User: The target is a VOC family protein from Actinomycetes: MGPLADAEVVAFVPSSDLTRSGKFFAEVLGLTIVEATLYAVVARGAGTTVRITLVNELAPQPFTVLGWVVPDIGRAVADLTEHGVVFLRYPGMPQDVAGVWASPSGDKVAWFADPDGNVLSLTEFAGQLVTGAC

The starting design is a 73-residue minibinder: SEEDDEEARKLFWALLDAAEAFQEAKDDPEERRALRRRIEETYRKLLSFDNLSPRVKFVYVRTAKELIEALDQ

Structure prediction before any mutation:
């Protein structure tokens, strides 16, 4: 067993405004706040810890910094849209009207941003396509 | 109650915002005194709810207390 194989991963997300970010992760995404200091807000979901860390300067990157696997992406997208999330659209990507992209393997992905512009994602794996071969 | 839970969450975020301002004003004693009074008033309002769900009470009220205790450290 490798040195970190049994260790829990902590996701670090930069923020320029802890209150704004904390409210988004807790009230919009539904994570549970477990700690707040003047340096960070810590939120937890399904066995995952997200540490929202205050930084002086933030340059959001175009790639996904944090994502969730969901059982039903259509439902998750609808729920987040009702909470005010606007899903990202990329030129030339075959996304449906809600912003969901279906890969050739059947996996489905949708992207959105937190208040600082960090890119987040939802993925629904098409596990039956992988495991359904005779 | 749902109404009390929602108001308590709003007060918690207002408290965090005021605490951030308090730390940023470390070279302005008058502003720090005003912010300290606002923080304490907000915390007292947070403690005044009769019908908070156990989850909201455990998460937001306890976390607010720890945040306030850290302000003078």
């Amino acid at each position: 067993m490798g040195p970190l194989a049994d260790a829990e991963v902590v996701a670090f997300v930069p923020s320029s405004d802890l209150t704004r970010s904390g409210k988004f992760f807790a009230e919009v995404l539904g994570l549970t706040i477990v700690e707040a200091t003047l340096y960070a807000v810590v939120a937890r979901g399904a066995g995952t810890t997200v540490r929202i860390t205050l930084v002086n300067e933030l340059a959001p990157q175009p790639f996904t910094v944090l994502g969730w696997v969901v059982p039903d992406i259509g439902r998750a997208v609808a729920d987040l849209t009702e909470h005010g999330v606007v899903f990202l659209r990329y030129p030339g990507m075959p996304q449906d009207v809600a912003g969901v992209w279906a890969s050739p393997s059947g996996d489905k992905v949708a992207w959105f941003a937190d208040p600082d512009g960090n890119v987040l994602s939802l993925t629904e794996f098409a596990g039956q396509l992988v495991t359904g071969a005779c | 109650s749902e109404e009390d839970d929602e108001e308590a969450r709003k007060l918690f975020w207002a408290l965090l915002d005021a605490a951030e301002a308090f730390q940023e004003a470390k070279d302005d004693p008058e502003e720090r005194r005003a912010l300290r009074r606002r923080i304490e008033e907000t915390y007292r309002k947070l403690l005044s709810f009769d019908n908070l769900s156990p989850r909201v009470k455990f998460v937001y009220v306890r976390t607010a207390k720890e945040l306030i205790e850290a302000l003078d450290q």

Where do they meet?

Expert: Every structure and outcome here is computed, with nothing measured. Binder helix 1 lies against a target helix, where binder Trp13 hydrogen-bonds to target Glu27, and binder Asp17 and Glu20 to target Thr19. Binder helix 3 follows the target strand from Thr32 to Thr37. Both helices reach target Leu38 in the next loop.

User: What do W13H, A19R, E20L and L67I do together?

Expert: The variant ranks far worse than the start and cannot be placed reliably. It gives up binder Trp13, which rests against target Thr19, Gly22, Lys23 and Ile33. Histidine probably covers less of that surface, but the other mutations also alter the interface and may share the blame.

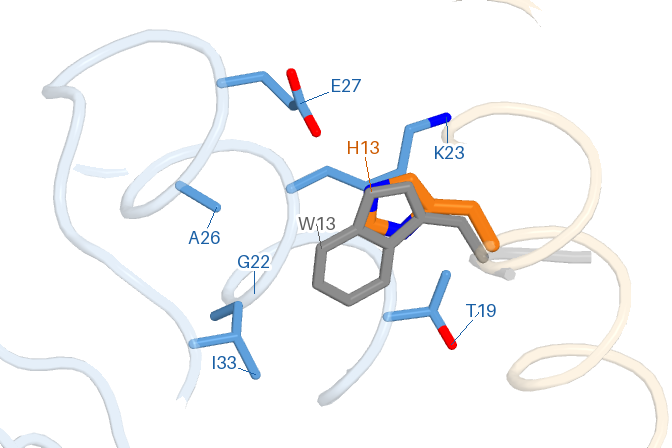
W13H overlaid on the earlier pose near target Thr19, Lys23, Glu27 and Ile33, with the old side chain gray, the new one orange and target residues blue. Each close-up shows one of several predicted models, with close polar atoms joined by dashes; only those that persist from model to model count as bonds in the text.

User: What about Q23L, R55S, V59W and Y60I?

Expert: This scores below the start, with no dependable pose. Originally, binder Gln23 meets target Leu38, while binder Arg55 and Val59 cover target Thr32 and Ile33. Serine may be too short and tryptophan too bulky for this strand, though neither is tested alone.

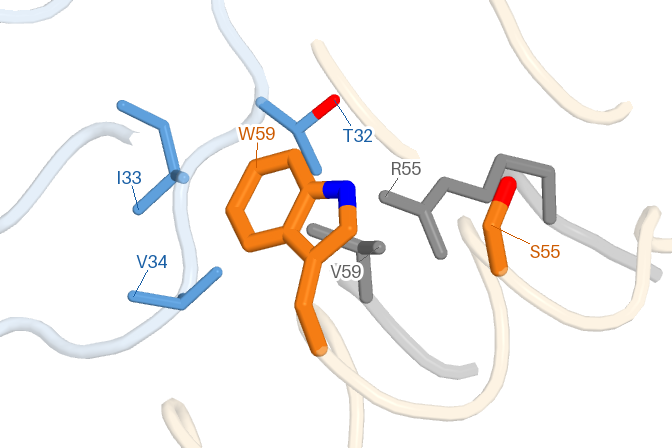
V59W and R55S beside target Thr32, Ile33 and Val34.

User: And F12Y with A19G?

Expert: It is expected to be a much weaker binder, and its placement is uncertain. In binder helix 1, Phe12 and Ala19 only graze target Ala36 and Leu38, respectively. An added hydroxyl could be costly to bury, or glycine could loosen the helix.

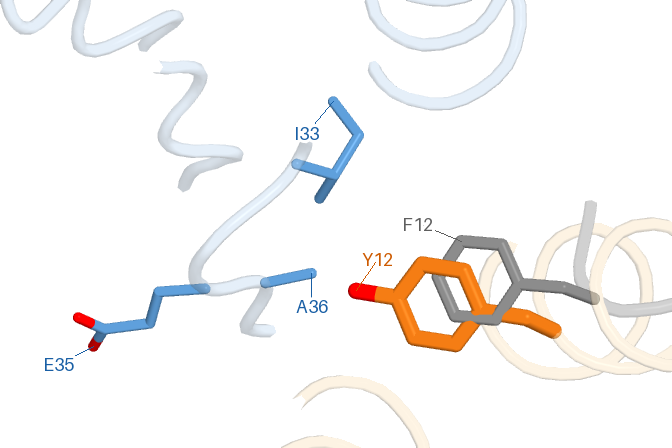
F12Y near target Ile33, Glu35 and Ala36.

User: How do L16F and Y60I fare?

Expert: They rank about level with the start, which remains the best design so far. Binder Leu16 contacts target Thr19, whereas phenylalanine also reaches target Leu18, Ala36, Thr37 and Leu38. Binder position 60 loses its faint contact with target Ile33. The wider coverage brings no net gain.

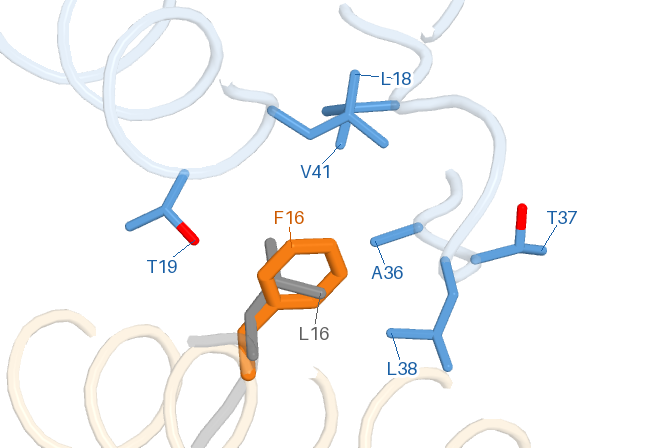
L16F among target Leu18, Thr19, Ala36, Thr37 and Leu38.

User: What happens with F12N and E20I?

Expert: The variant ranks worse, and no reliable pose emerges. Isoleucine removes an acid near target Asp17 but cannot make binder Glu20's hydrogen bond to target Thr19. Losing the ring of binder Phe12 might also disturb the binder's own packing.

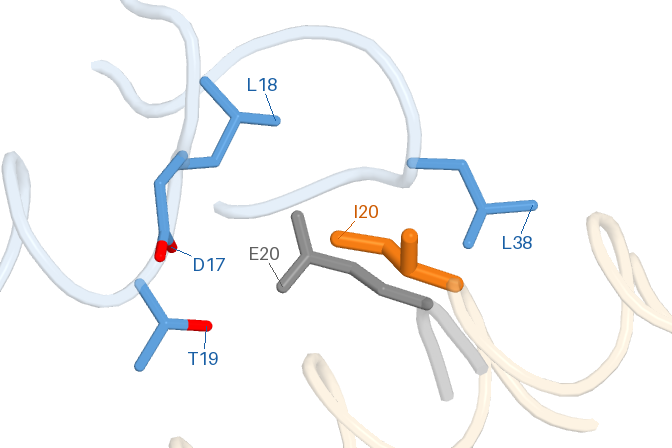
E20I near target Asp17, Leu18 and Thr19.

User: And E6R, R55Y, T63F and E66D?

Expert: This scores above the start and becomes the best design so far. Binder Tyr55 keeps arginine's contact with target Thr32 and adds a hydrogen bond to the backbone of target Ile33. Binder Phe63 spreads across target Ile33 through Ala36, where threonine meets only Ala36. Broad aromatic rings plausibly suit this strand. Binder positions 6 and 66 make no lasting target contact, although no mutation's share is isolated.

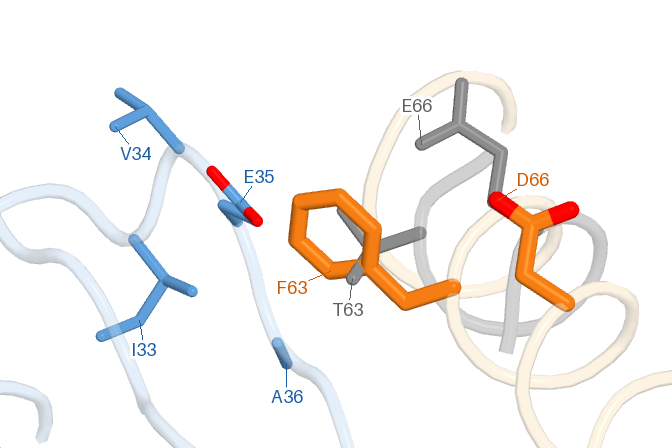
T63F and E66D with target Ile33, Val34, Glu35 and Ala36.

User: From there, what do E20F and L71K give?

Expert: The result is expected to be a weaker binder. Binder Glu20 hydrogen-bonds to target Thr19 and the backbone of target Leu18 and Thr19. Phenylalanine trades that for nonpolar contact with target Leu18 and Leu38, perhaps a poor exchange. Binder position 71 also stops brushing target Leu38.

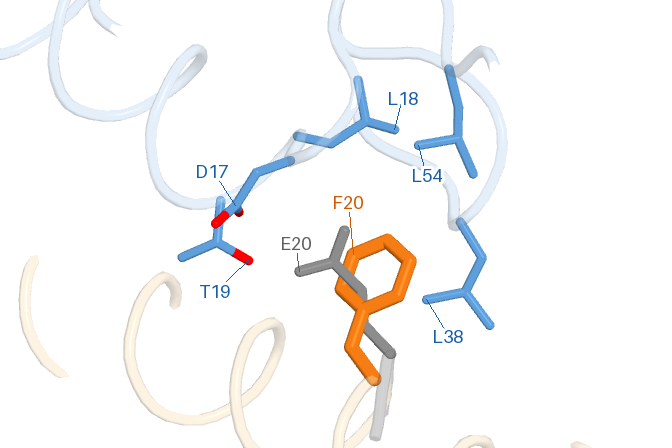
E20F near target Leu18, Thr19 and Leu38.

User: What about E20K with F63L?

Expert: It scores about the same and is not kept. Binder Lys20 loses glutamate's hydrogen bonds, and binder Leu63 covers less strand, touching target Ile33 and Glu35. Relief of repulsion from target Asp17 may compensate, so those bonds do not appear indispensable.

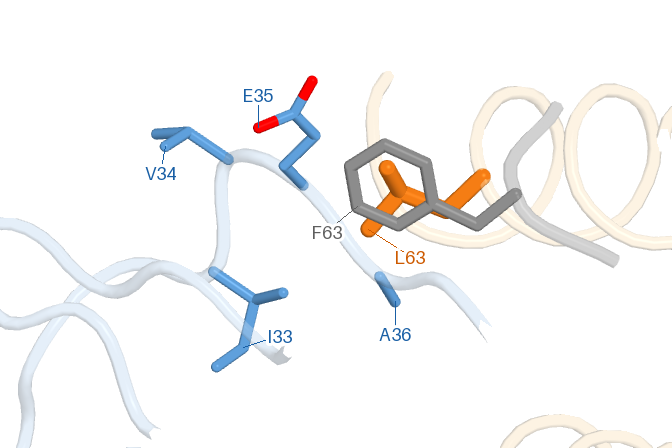
F63L along target Ile33 through Ala36.

User: How about A19G and Q23M?

Expert: This pair ranks better, and both mutations carry forward. Binder Met23 lies against target Leu38 as glutamine does, and its nonpolar chain may suit leucine better. Binder position 19 still only skims that residue. Elsewhere, binder Trp13, Leu16 and Val59 gain target Ala26, Leu18 and Val34, respectively, while binder Phe63 and Leu67 lose some strand contact. Glycine's acceptance here casts suspicion on F12Y in the earlier pairing.

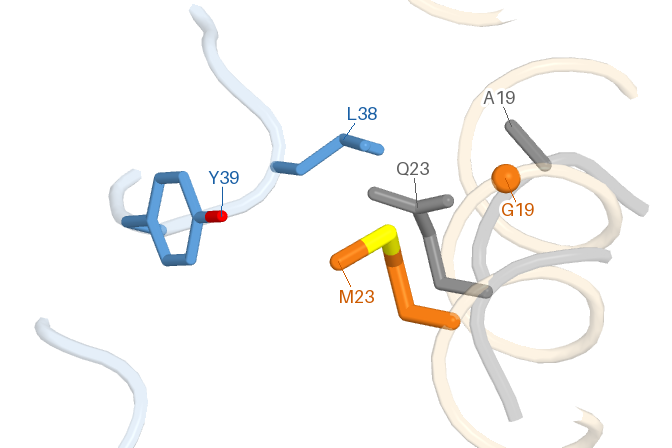
Q23M and A19G near target Leu38 and Tyr39.

User: And E24K with K45R?

Expert: The variant is expected to be a stronger binder and becomes the best design so far. Binder Lys24 just reaches target Ser16, whereas glutamate has no steady partner. Binder position 45, in helix 2, stays off the interface. Less negative charge facing the region of target Asp17 might help, but the contacts explain little.

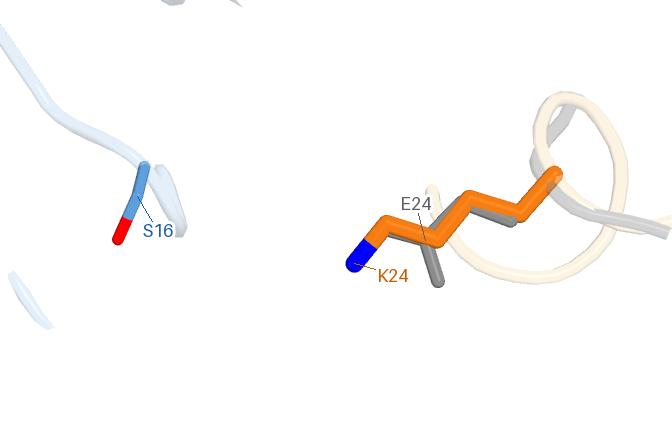
E24K beside target Ser16.

User: What do D17E and G19A do?

Expert: They score below the best design so far. Binder position 17 keeps its contact and backbone hydrogen bond with target Thr19, and binder position 19 still grazes target Leu38. Packing shifts along the strand, and binder Leu16 loses target Leu18, so the restored methyl may alter how the helices sit.

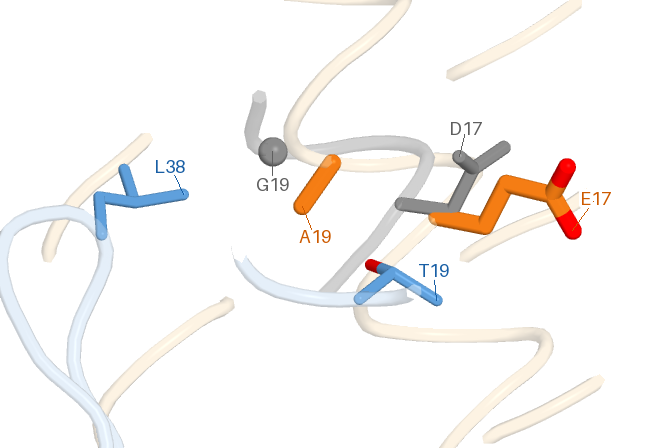
D17E and G19A with target Thr19 and Leu38.

User: And D17E with F58R?

Expert: This ranks better, and both are kept. Binder Glu17 engages target Thr19 just as aspartate does, and binder position 58 in helix 3 has no stable target contact before or after, leaving the gain unexplained. Since both variants share D17E, their difference points to G19A hurting, F58R helping, or both.

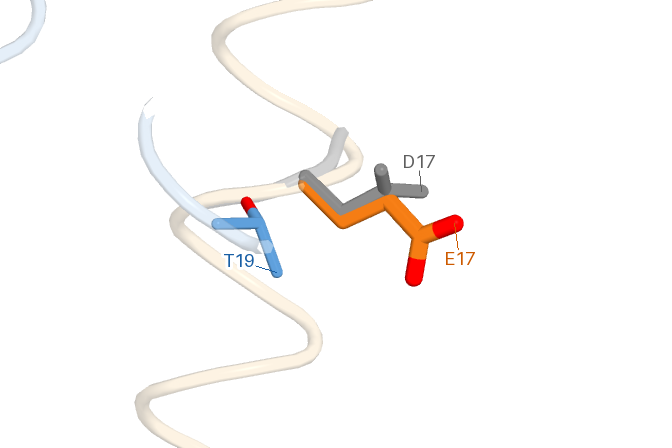
D17E beside target Thr19.

User: What comes of L16A, E20D, V59T and F63Y?

Expert: The variant scores far below the best design so far. Binder Ala16 and Asp20 both lose target Leu18, and the shorter acid drops its hydrogen bonds to the target backbone while staying near target Asp17. Binder Thr59 exchanges valine's packing against target Ile33 and Val34 for a bond to the Val34 backbone and contact with target Glu35. Binder Tyr63 retains phenylalanine's current partners, target Ala36, Thr37 and Leu38. The losses plausibly outweigh a new salt bridge between binder Glu17 and target Lys23.

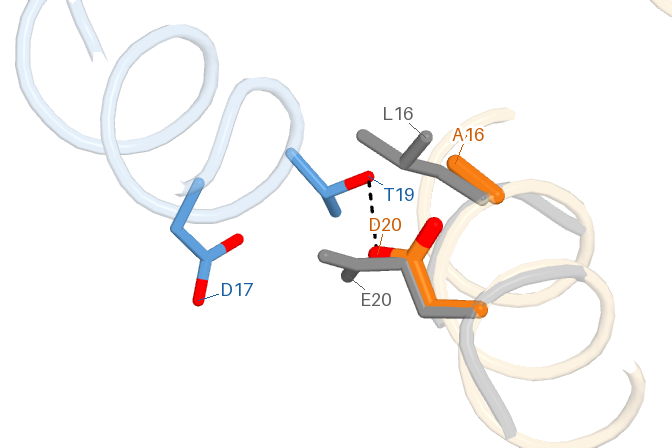
E20D and L16A near target Asp17 and Thr19, with the old binder overlaid on the new pose.

User: How do Y55L and L67D compare?

Expert: They rank far worse, leaving no trustworthy pose. Leucine lacks the hydroxyl that binder Tyr55 can offer the backbone of target Ile33. Replacing binder Leu67 with aspartate would put a charge against nonpolar target Leu38. Either could be responsible.

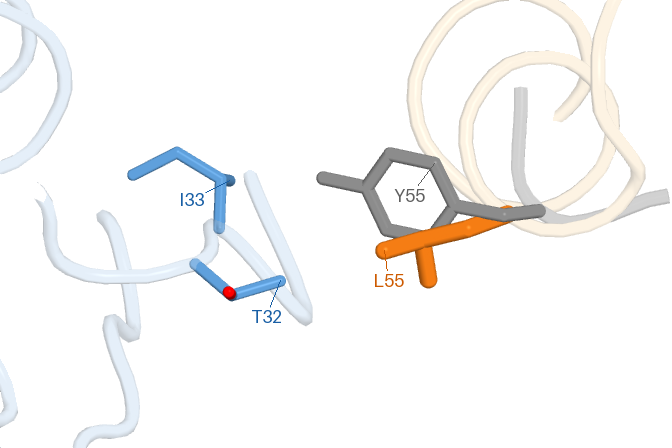
Y55L beside target Thr32 and Ile33.

User: What about T42I and D50E?

Expert: This is expected to be a weaker binder. Binder positions 42, in helix 2, and 50, in a loop, have no consistent target contact in either form, so the interface offers no explanation.

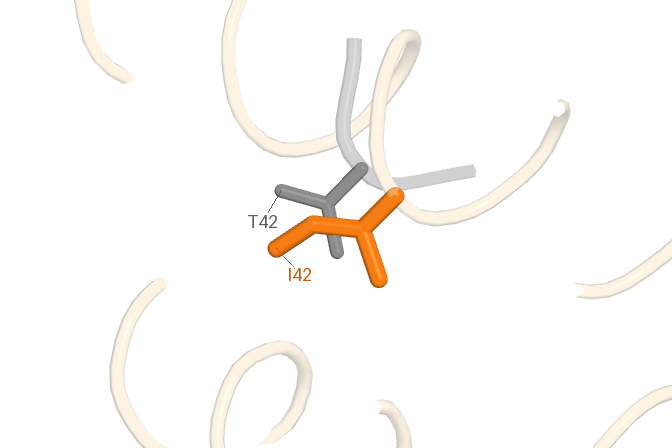
T42I, with no target residue near enough to show.

User: And L16K with K24R?

Expert: It ranks much worse and has no convincing placement. Binder Leu16 sits against target Leu18 and Thr19, where lysine would probably bury a charge. The swap at binder position 24, near target Ser16, preserves charge and seems milder, but is not tested separately.

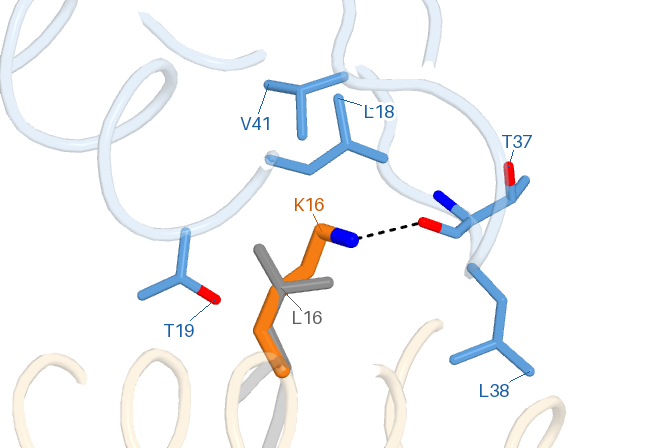
L16K among target Leu18, Thr19, Thr37 and Leu38.

User: What do Y55F and F63H give?

Expert: They score far below the best design so far. Binder Phe55 keeps target Thr32 but loses tyrosine's packing and hydrogen bond with target Ile33. Binder His63 leaves target Ala36 through Leu38 for target Val34 and Glu35, hydrogen-bonding to their backbone. These polar contacts apparently fail to replace what is lost.

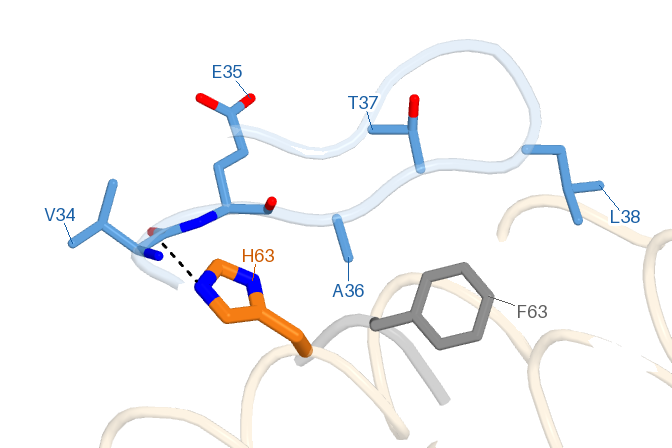
F63H along target Val34 through Leu38.

User: Which design is best overall?

Expert: The one carrying E6R, D17E, A19G, Q23M, E24K, K45R, R55Y, F58R, T63F and E66D ranks far better than the start and has a confidently predicted interface.

Its sequence is: SEEDDREARKLFWALLEAGEAFMKAKDDPEERRALRRRIEETYRRLLSFDNLSPYVKRVYVRFAKDLIEALDQ

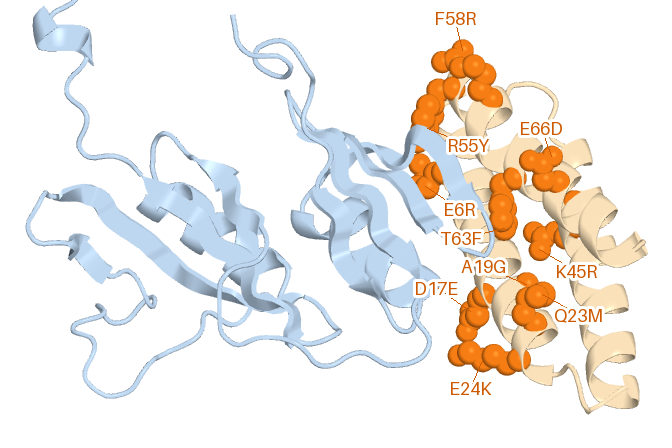
The final complex, with the target pale blue, the binder pale orange and side chains that differ from the start as orange spheres.

User: What does this target want from a binder?

Expert: The predictions favor nonpolar coverage anchored by hydrogen bonds, though grouped mutations make individual preferences tentative. Against the target helix, they favor binder Trp13, a large hydrophobic residue at 16 and an acid at 17. Binder Glu20 supplies hydrogen bonds around target Thr19, although a variant with lysine there holds level.

Along the target strand and loop, they favor binder Tyr55 bonding to the backbone of target Ile33, binder Val59 and Phe63 for nonpolar packing, and binder Met23 and Leu67 around target Leu38, with binder Gly19 nearby. They disfavor variants that put charge at binder positions 16 or 67, shrink 13 or 16, make 20 shorter or hydrophobic, make 59 or 63 more polar, or remove the hydroxyl at 55.